Scientist: The target is a rhodanese domain-containing protein: MIRAGLAALMLMAGPVAAQGVAEPEGYRGEPYRAPVPETLAGAVVVDAMAAHVLWQGGEVAFVDVLPRAPKPANLPAGTIWREKPRLSIPGAVWLPNTGYERIAPETEAYLRDGLAEVTGGDPGHPVLFFCLEDCWMSWNAAKRALEMGYTEVYWFPDGTDGWDFEDYPLEKVEARAGEPGT

The starting nanobody, numbered sequentially, is: QVQLQESGGGLVQAGGSLRLSCTTSGLTLNTYTLSWFRQAPGEEREFVGAIKLKTGKTDYADSVKGRFTISRDNAKNTFYLQMNSLKTEDTAVYYCAAKNRPRGGSSRRYVYWGQGTQVTVSS

A model of the two together, with the target as the first chain:
């Protein structure tokens, strides 16, 4: 009787309380779809309602960094594969593939040019980064913006999953022109 | 107060199927998202898929899309992960997690984890 109760208590010490993913020193590598930190040093972290208030204000540039989906390797013969449309926060600029751990110089230029466009070249202009829930791409891209000298950076870790959960509007977005390899 | 317990793990041959269960208690609000994650030895925990309790909408990692399906049985307070066409790369400890999304502008997020269940896919 008592020994069975003690065994149950020992099971409570497991990894159930594994909270708080640490910020890495540099950028995050694989896997990118994984639990994210609660923080990004130098950025203001927002939930969906705070992001929605910023969106309604019209002053913050919303930057979507969801990467392109990979083409499936083993498609059946005769299958026509098409990329799923990206449904994003209305007015967002989509800069795919800019949130990887390491990016080629042309991808870095794509991010830099996209940010310059949405901020008018003003590093003080507020900018908000997002992708999906449990998606490191937005953390990496926001960190890059901080390293580039942007001073008012928001990070929205729940991304379009959090946005859609609140029934806020979504619209189809096309990637900004000049995407490398396109 | 939210408690999650995974079950149904085991040894299965590549190409086979397995169904995991996540029995829940205290999951009383539809504001939660129920998610599955997995972790192989020496690797970081990675997202597998999720179901939003409010809408029933699902999302899956690219590596499992088309092979794995999440479903629920409200009468049993249980969520399922149906895993088909299993590959040796699917070998991992599988965790269910419940994340409460803040409402009314709260920034507070609560994440509850199960203890995990081992899935081993043999070649």
């Amino acid at each position: 009787m008592i020994r069975a109760g003690l065994a149950a208590l020992m099971l409570m010490a497991g990894p159930v309380a594994a909270q708080g993913v640490a910020e890495p020193e540099g950028y995050r590598g694989e896997p990118y779809r994984a639990p994210v930190p609660e923080t990004l040093a130098g950025a203001v972290v927002v939930d969906a309602m705070a992001a929605h208030v910023l969106w309604q204000g019209g002053e913050v540039a919303f930057v979507d960094v969801l990467p392109r989906a990979p083409k499936p390797a083993n498609l059946p013969a005769g299958t026509i594969w098409r990329e799923k449309p990206r449904l994003s926060i209305p007015g967002a600029v989509w800069l795919p593939n800019t949130g990887y751990e390491r990016i080629a110089p042309e991808t870095e230029a794509y991010l830099r040019d996209g940010l310059a466009e949405v901020t008018g070249g003003d590093p003080g202009h507020p900018v908000l980064f997002f992708c999906l829930e449990d998606c490191w791409m937005s953390w990496n891209a926001a960190k890059r913006a901080l390293e580039m000298g942007y001073t008012e950076v928001y990070w929205f870790p729940d991304g379009t999953d959090g946005w859609d959960f609140e029934d806020y509007p979504l619209e189809k977005v096309e990637a900004r022109a000049g995407e490398p390899g396109t | 107060q939210v408690q999650l317990q995974e079950s149904g793990g085991g040894l299965v041959q590549a190409g086979g199927s397995l169904r995991l269960s996540c029995t829940t208690s205290g999951l009383t609000l539809n504001t939660y998202t129920l998610s599955w994650f997995r972790q192989a030895p020496g690797e970081e925990r990675e997202f597998v898929g999720a179901i939003k309790l409010k809408t029933g909408k699902t999302d899956y990692a690219d590596s499992v899309k088309g092979r794995f399906t999440i479903s629920r049985d409200n009468a049993k307070n249980t969520f399922y992960l149906q895993m088909n066409s299993l590959k040796t790369e699917d070998t991992a400890v599988y965790y269910c997690a419940a994340k409460n999304r803040p409402r009314g502008g709260s920034s507070r997020r609560y994440v509850y984890w199960g203890q995990g269940t081992q899935v081993t896919v043999s070649s």

Colleague: All structures and binding effects here are inferred by computation, not observed.

Scientist: Should we avoid arginine in place of the binder's Lys54 in CDR2, with phenylalanine in place of Arg101 in CDR3?

Colleague: Yes, predicted binding drops sharply. Lys54 pairs with target Asp167, and Arg101 with target Glu133 and Asp158. The variant has no reliable pose, so neither swap can be singled out.

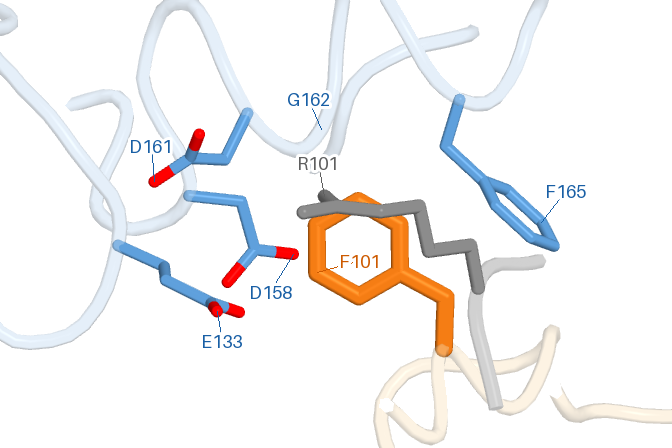
Phenylalanine in place of Arg101 near target Glu133, Asp158 and Phe165, with old side chains gray, new ones orange and target residues blue. In every panel, a dashed line is a polar contact in that particular model; the description keeps to bonds found in a majority of the models.

Scientist: Does glutamine in place of CDR3's Gly105 leave less affinity than the baseline?

Colleague: Yes, far less is predicted. Both residues only graze target Asp47, so contacts don't explain it. The loop may need glycine's flexibility.

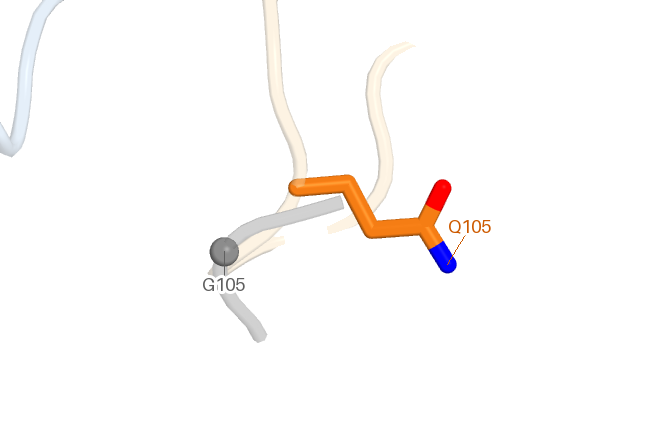
Glutamine in place of Gly105, with the old binder laid onto the new pose.

Scientist: Good or bad for binding: serine in place of CDR1's Thr33, with proline in place of Arg101?

Colleague: Good, by prediction, and both enter the baseline. Ser33 brushes target Glu133, while Pro101 gives up arginine's salt bridges. The pose shifts, bringing binder Tyr32 against target Glu133 and Asp161. That repositioning may outweigh the lost charge, though the swaps share the credit.

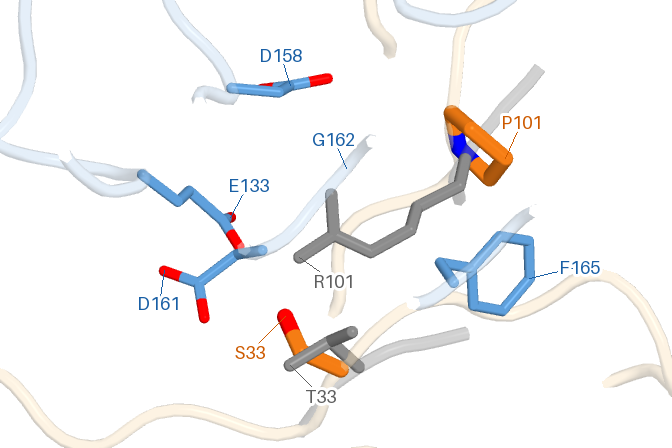
Proline in place of Arg101 and serine in place of Thr33, with target Glu133, Asp158 and Phe165.

Scientist: Should we avoid asparagine in place of Pro102 plus valine in place of Tyr110, both in CDR3?

Colleague: Yes, modelled binding falls. Pro102 rests against target Asp47, which asparagine hardly reaches, and neither residue at 110 makes lasting contact. Looser packing is a possible cause.

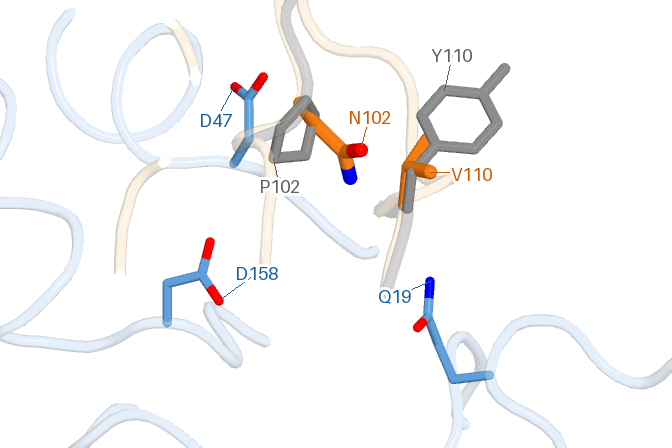
Asparagine in place of Pro102 and valine in place of Tyr110, with target Asp47 and Asp158.

Scientist: Is less affinity retained with alanine in place of CDR3's Lys99?

Colleague: Yes, much less is expected. Lysine forms salt bridges with Glu133 and Asp134 in a target loop. Alanine loses both and the pose moves, suggesting that this acidic patch needs a polar partner.

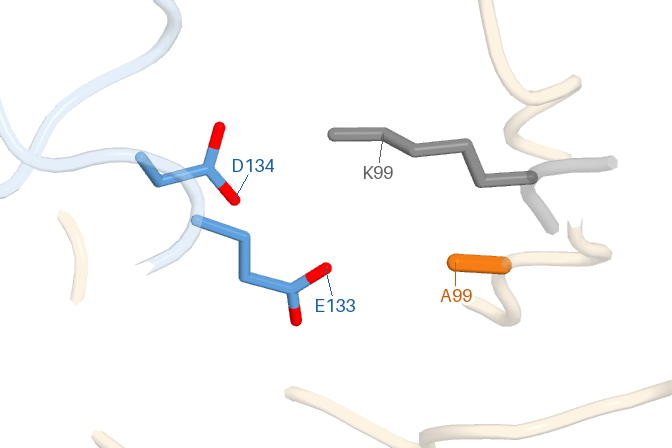
Alanine in place of Lys99, with target Glu133 and Asp134.

Scientist: Good or bad: phenylalanine in place of Pro101, with tyrosine in place of Arg109 in CDR3?

Colleague: Very bad, the predictions say. No dependable pose emerges. Tyrosine cannot reproduce Arg109's salt bridge to target Asp158, but this step cannot separate that from the added bulk at 101.

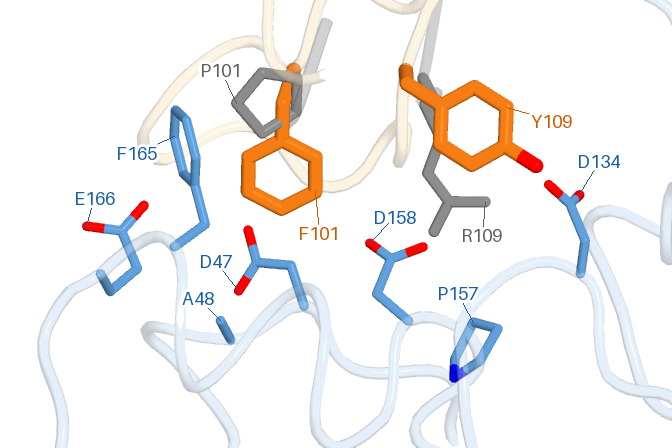
Tyrosine in place of Arg109 and phenylalanine in place of Pro101, with target Asp158 and Phe165.

Scientist: Should isoleucine in place of Pro102 be avoided?

Colleague: Not necessarily; it's predicted to be neutral, so the baseline stays. Isoleucine also lies against target Asp47. As the pose shifts, binder Arg103 gains a salt bridge to target Glu166 while binder Glu44 loses one to target Arg28, perhaps an even trade.

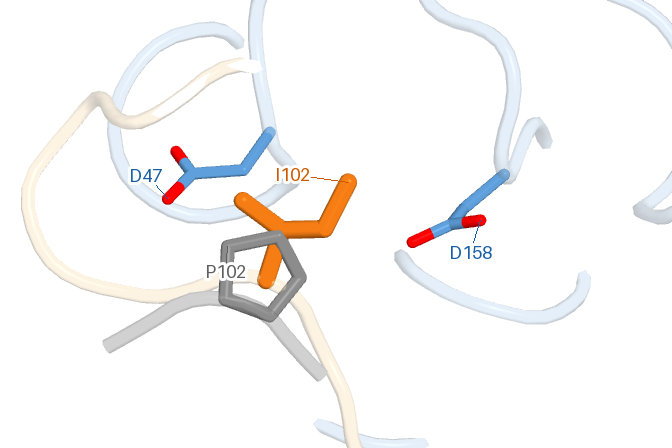
Isoleucine in place of Pro102, with target Asp47 and Asp158.

Scientist: Does affinity fall with isoleucine in place of CDR1's Tyr32 and arginine in place of CDR2's Lys52?

Colleague: Yes, computed affinity is lower. Tyrosine hydrogen-bonds to target Glu133 and the backbone of target Asp161 and Gly162, and packs against target Phe165. Isoleucine keeps only the Phe165 contact. Arg52 adds a salt bridge to target Asp161, yet the pair still loses, and either swap could be responsible.

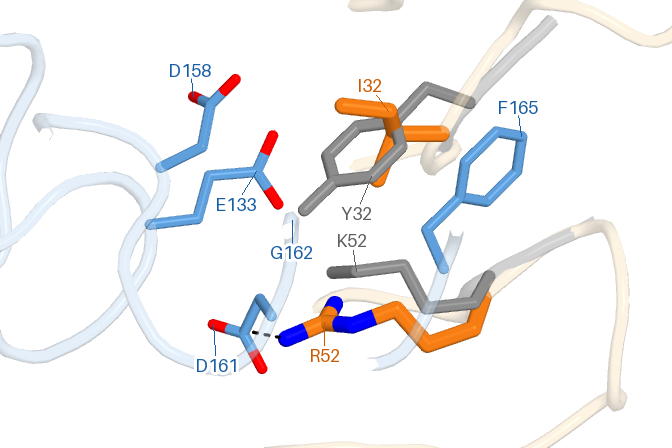
Isoleucine in place of Tyr32 and arginine in place of Lys52, with target Glu133, Asp161 and Phe165.

Scientist: Is tryptophan in place of CDR3's Ser107 good or bad?

Colleague: Bad for predicted binding. Serine just skims target Glu38, whereas tryptophan hydrogen-bonds to its backbone and also meets target Val45 and Pro157. Those extra contacts leave the decline unexplained.

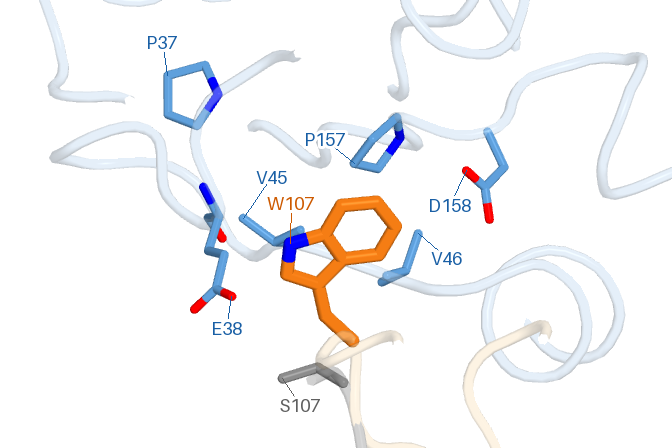
Tryptophan in place of Ser107, with target Glu38, Val45 and Pro157.

Scientist: Should we steer clear of aspartate in place of CDR3's Ser106?

Colleague: Yes, expected binding falls steeply. Serine lightly touches target Asp47, and aspartate makes no stable contact. Repulsion from this acidic surface is a plausible reason.

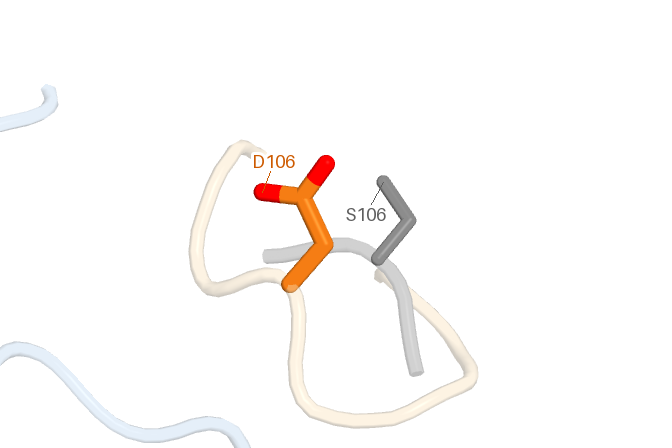
Aspartate in place of Ser106.

Scientist: Does phenylalanine in place of Pro101, on its own, retain less affinity?

Colleague: Yes, far less in the prediction. Proline grazes target Phe165, while the larger ring presses against target Asp158, Gly162 and Phe165. The pose shifts, parting binder Tyr32 from target Gly162 and binder Lys57 from target Asp164. A rigid, bulky ring seems to displace its neighbours from the target's helix.

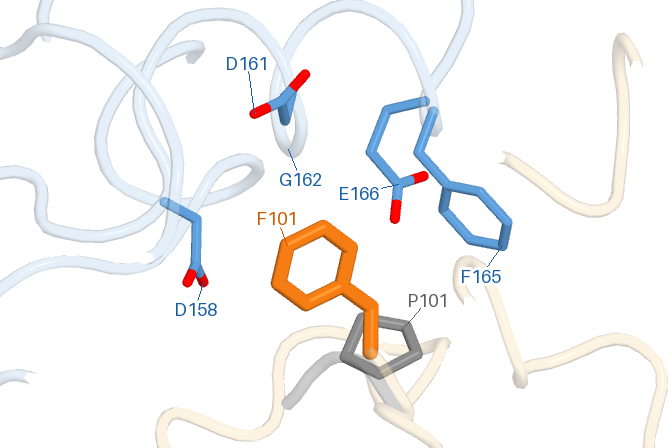
Phenylalanine in place of Pro101, with target Asp158, Gly162 and Phe165.

Scientist: Good or bad: methionine in place of Tyr32?

Colleague: Good, as modelled, and it joins the baseline. Methionine gives up tyrosine's hydrogen bonds but still packs against target Glu133 and Phe165. The pose adjusts, and binder Arg103 pairs with target Glu166. So those hydrogen bonds look dispensable, and a flexible, unbranched chain may fit better here.

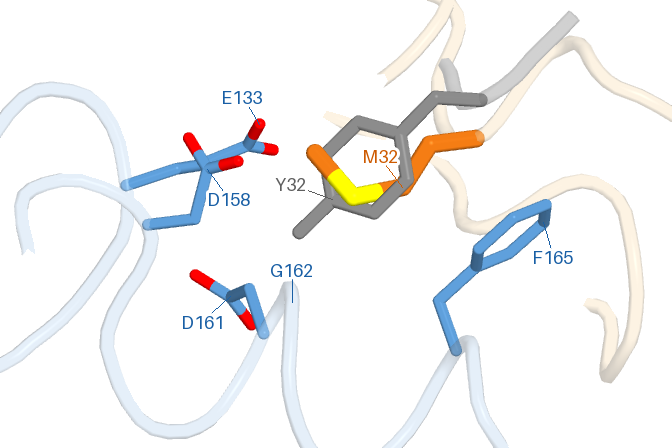
Methionine in place of Tyr32, with target Glu133, Asp161 and Phe165.

Scientist: Should histidine in place of Lys99 be avoided?

Colleague: Not necessarily; predicted binding is about level, and lysine stays. A hydrogen bond to target Glu133 replaces both salt bridges, and binder Tyr110 picks up target Ala17. Given the alanine result, polar contact may matter more here than a full charge.

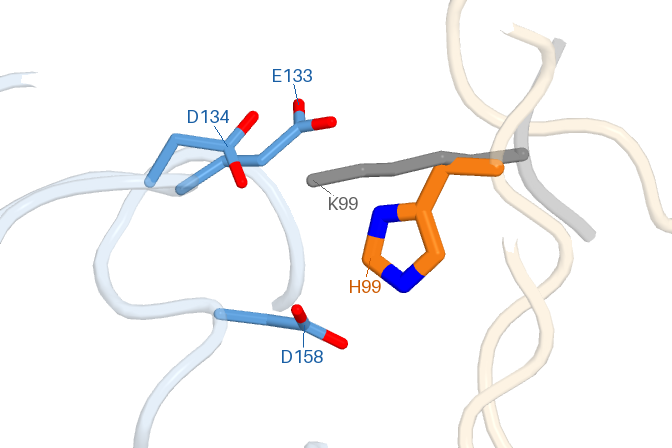
Histidine in place of Lys99, with target Glu133 and Asp134.

Scientist: Is affinity lower with isoleucine in place of Ser106?

Colleague: No, it's predicted to be much the same, so we keep serine. Like aspartate, isoleucine loses the faint touch on target Asp47, which points to charge as aspartate's problem.

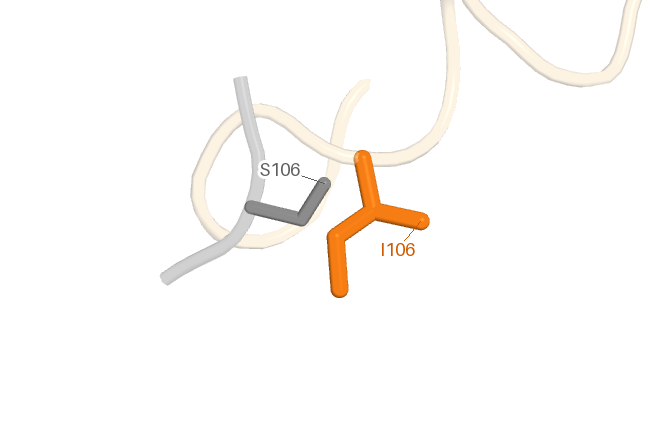
Isoleucine in place of Ser106, with the old binder laid onto the new pose.

Scientist: Good or bad: threonine in place of CDR1's Ser35, with leucine in place of CDR2's Asp59?

Colleague: Very bad for computed binding. Position 35 merely shifts its light contact from target Glu133 to Asp134. Leucine removes Asp59's unfavourable closeness to target Asp161, but also its salt bridge to target Arg33, and binder Lys52 stops packing against that aspartate. The lost bridge is a likely cause, though the swaps aren't separated.

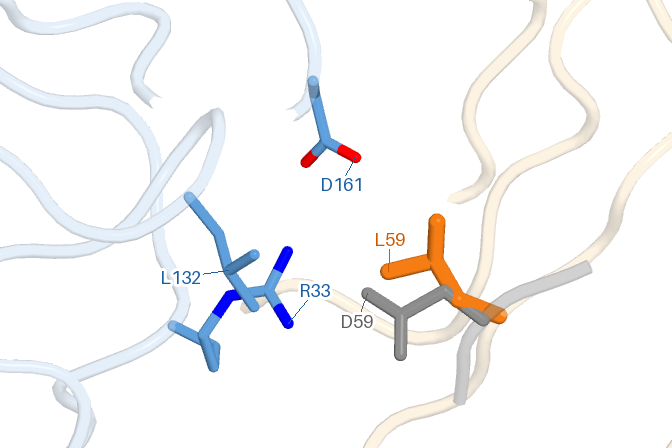
Leucine in place of Asp59, with target Arg33, Leu132 and Asp161.

Scientist: Should we avoid leucine in place of Pro102 together with arginine in place of Tyr110?

Colleague: No, the pair boosts predicted binding and is carried forward. Leucine keeps the contact with target Asp47 and reaches target Pro157. It also makes a backbone hydrogen bond to target Asp158, which Arg110 now engages in a salt bridge where tyrosine had no steady partner. Binder Gly104 gains a backbone hydrogen bond to target Asp47. Both swaps plausibly contribute.

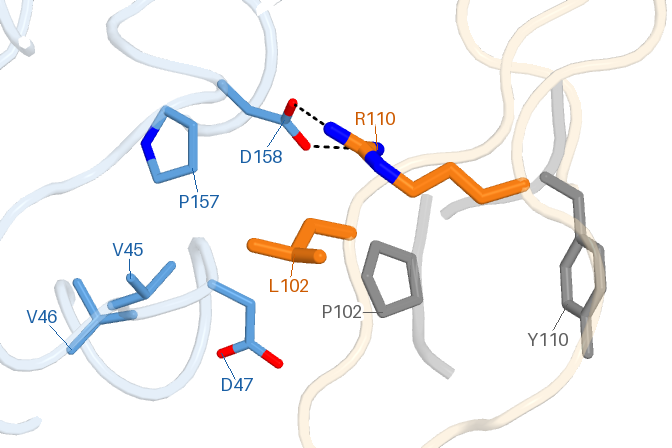
Leucine in place of Pro102 and arginine in place of Tyr110, with target Asp47, Pro157 and Asp158.

Scientist: Which design is best overall?

Colleague: That one, carrying Met32, Ser33, Pro101, Leu102 and Arg110. It has a confidently modelled interface and is predicted to bind far better than the start: QVQLQESGGGLVQAGGSLRLSCTTSGLTLNTMSLSWFRQAPGEEREFVGAIKLKTGKTDYADSVKGRFTISRDNAKNTFYLQMNSLKTEDTAVYYCAAKNPLRGGSSRRRVYWGQGTQVTVSS

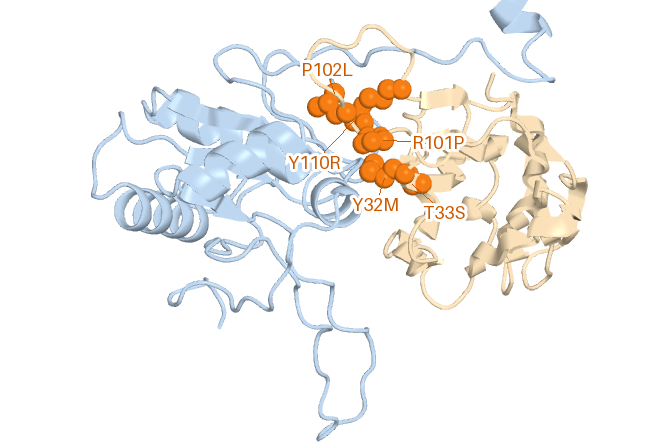
The final complex, with the target pale blue, the binder pale orange and side chains that differ from the start as orange spheres.

Scientist: What does this target want from a binder?

Colleague: The predictions favor positive and polar side chains facing its acidic surface. Binder Lys99, Lys52 and Ser33 gather around target Glu133, while binder Lys54, Lys57, Arg103 and Arg110 pair with target Asp167, Asp164, Glu166 and Asp158, respectively. The target's Arg28 and Arg33 take acidic partners, binder Glu44 and Asp59.

They also favor modest nonpolar shapes: binder Met32 and Pro101 against target Phe165, and binder Leu102 against target Pro157. The framework's Phe37, Phe47 and Trp113 cover the target loop from Arg33 to Pro35.

In the binder, they favor keeping Gly105 and avoiding alanine at 99, negative charge at 106, and large rings at 101 or 107, even when those rings add contacts.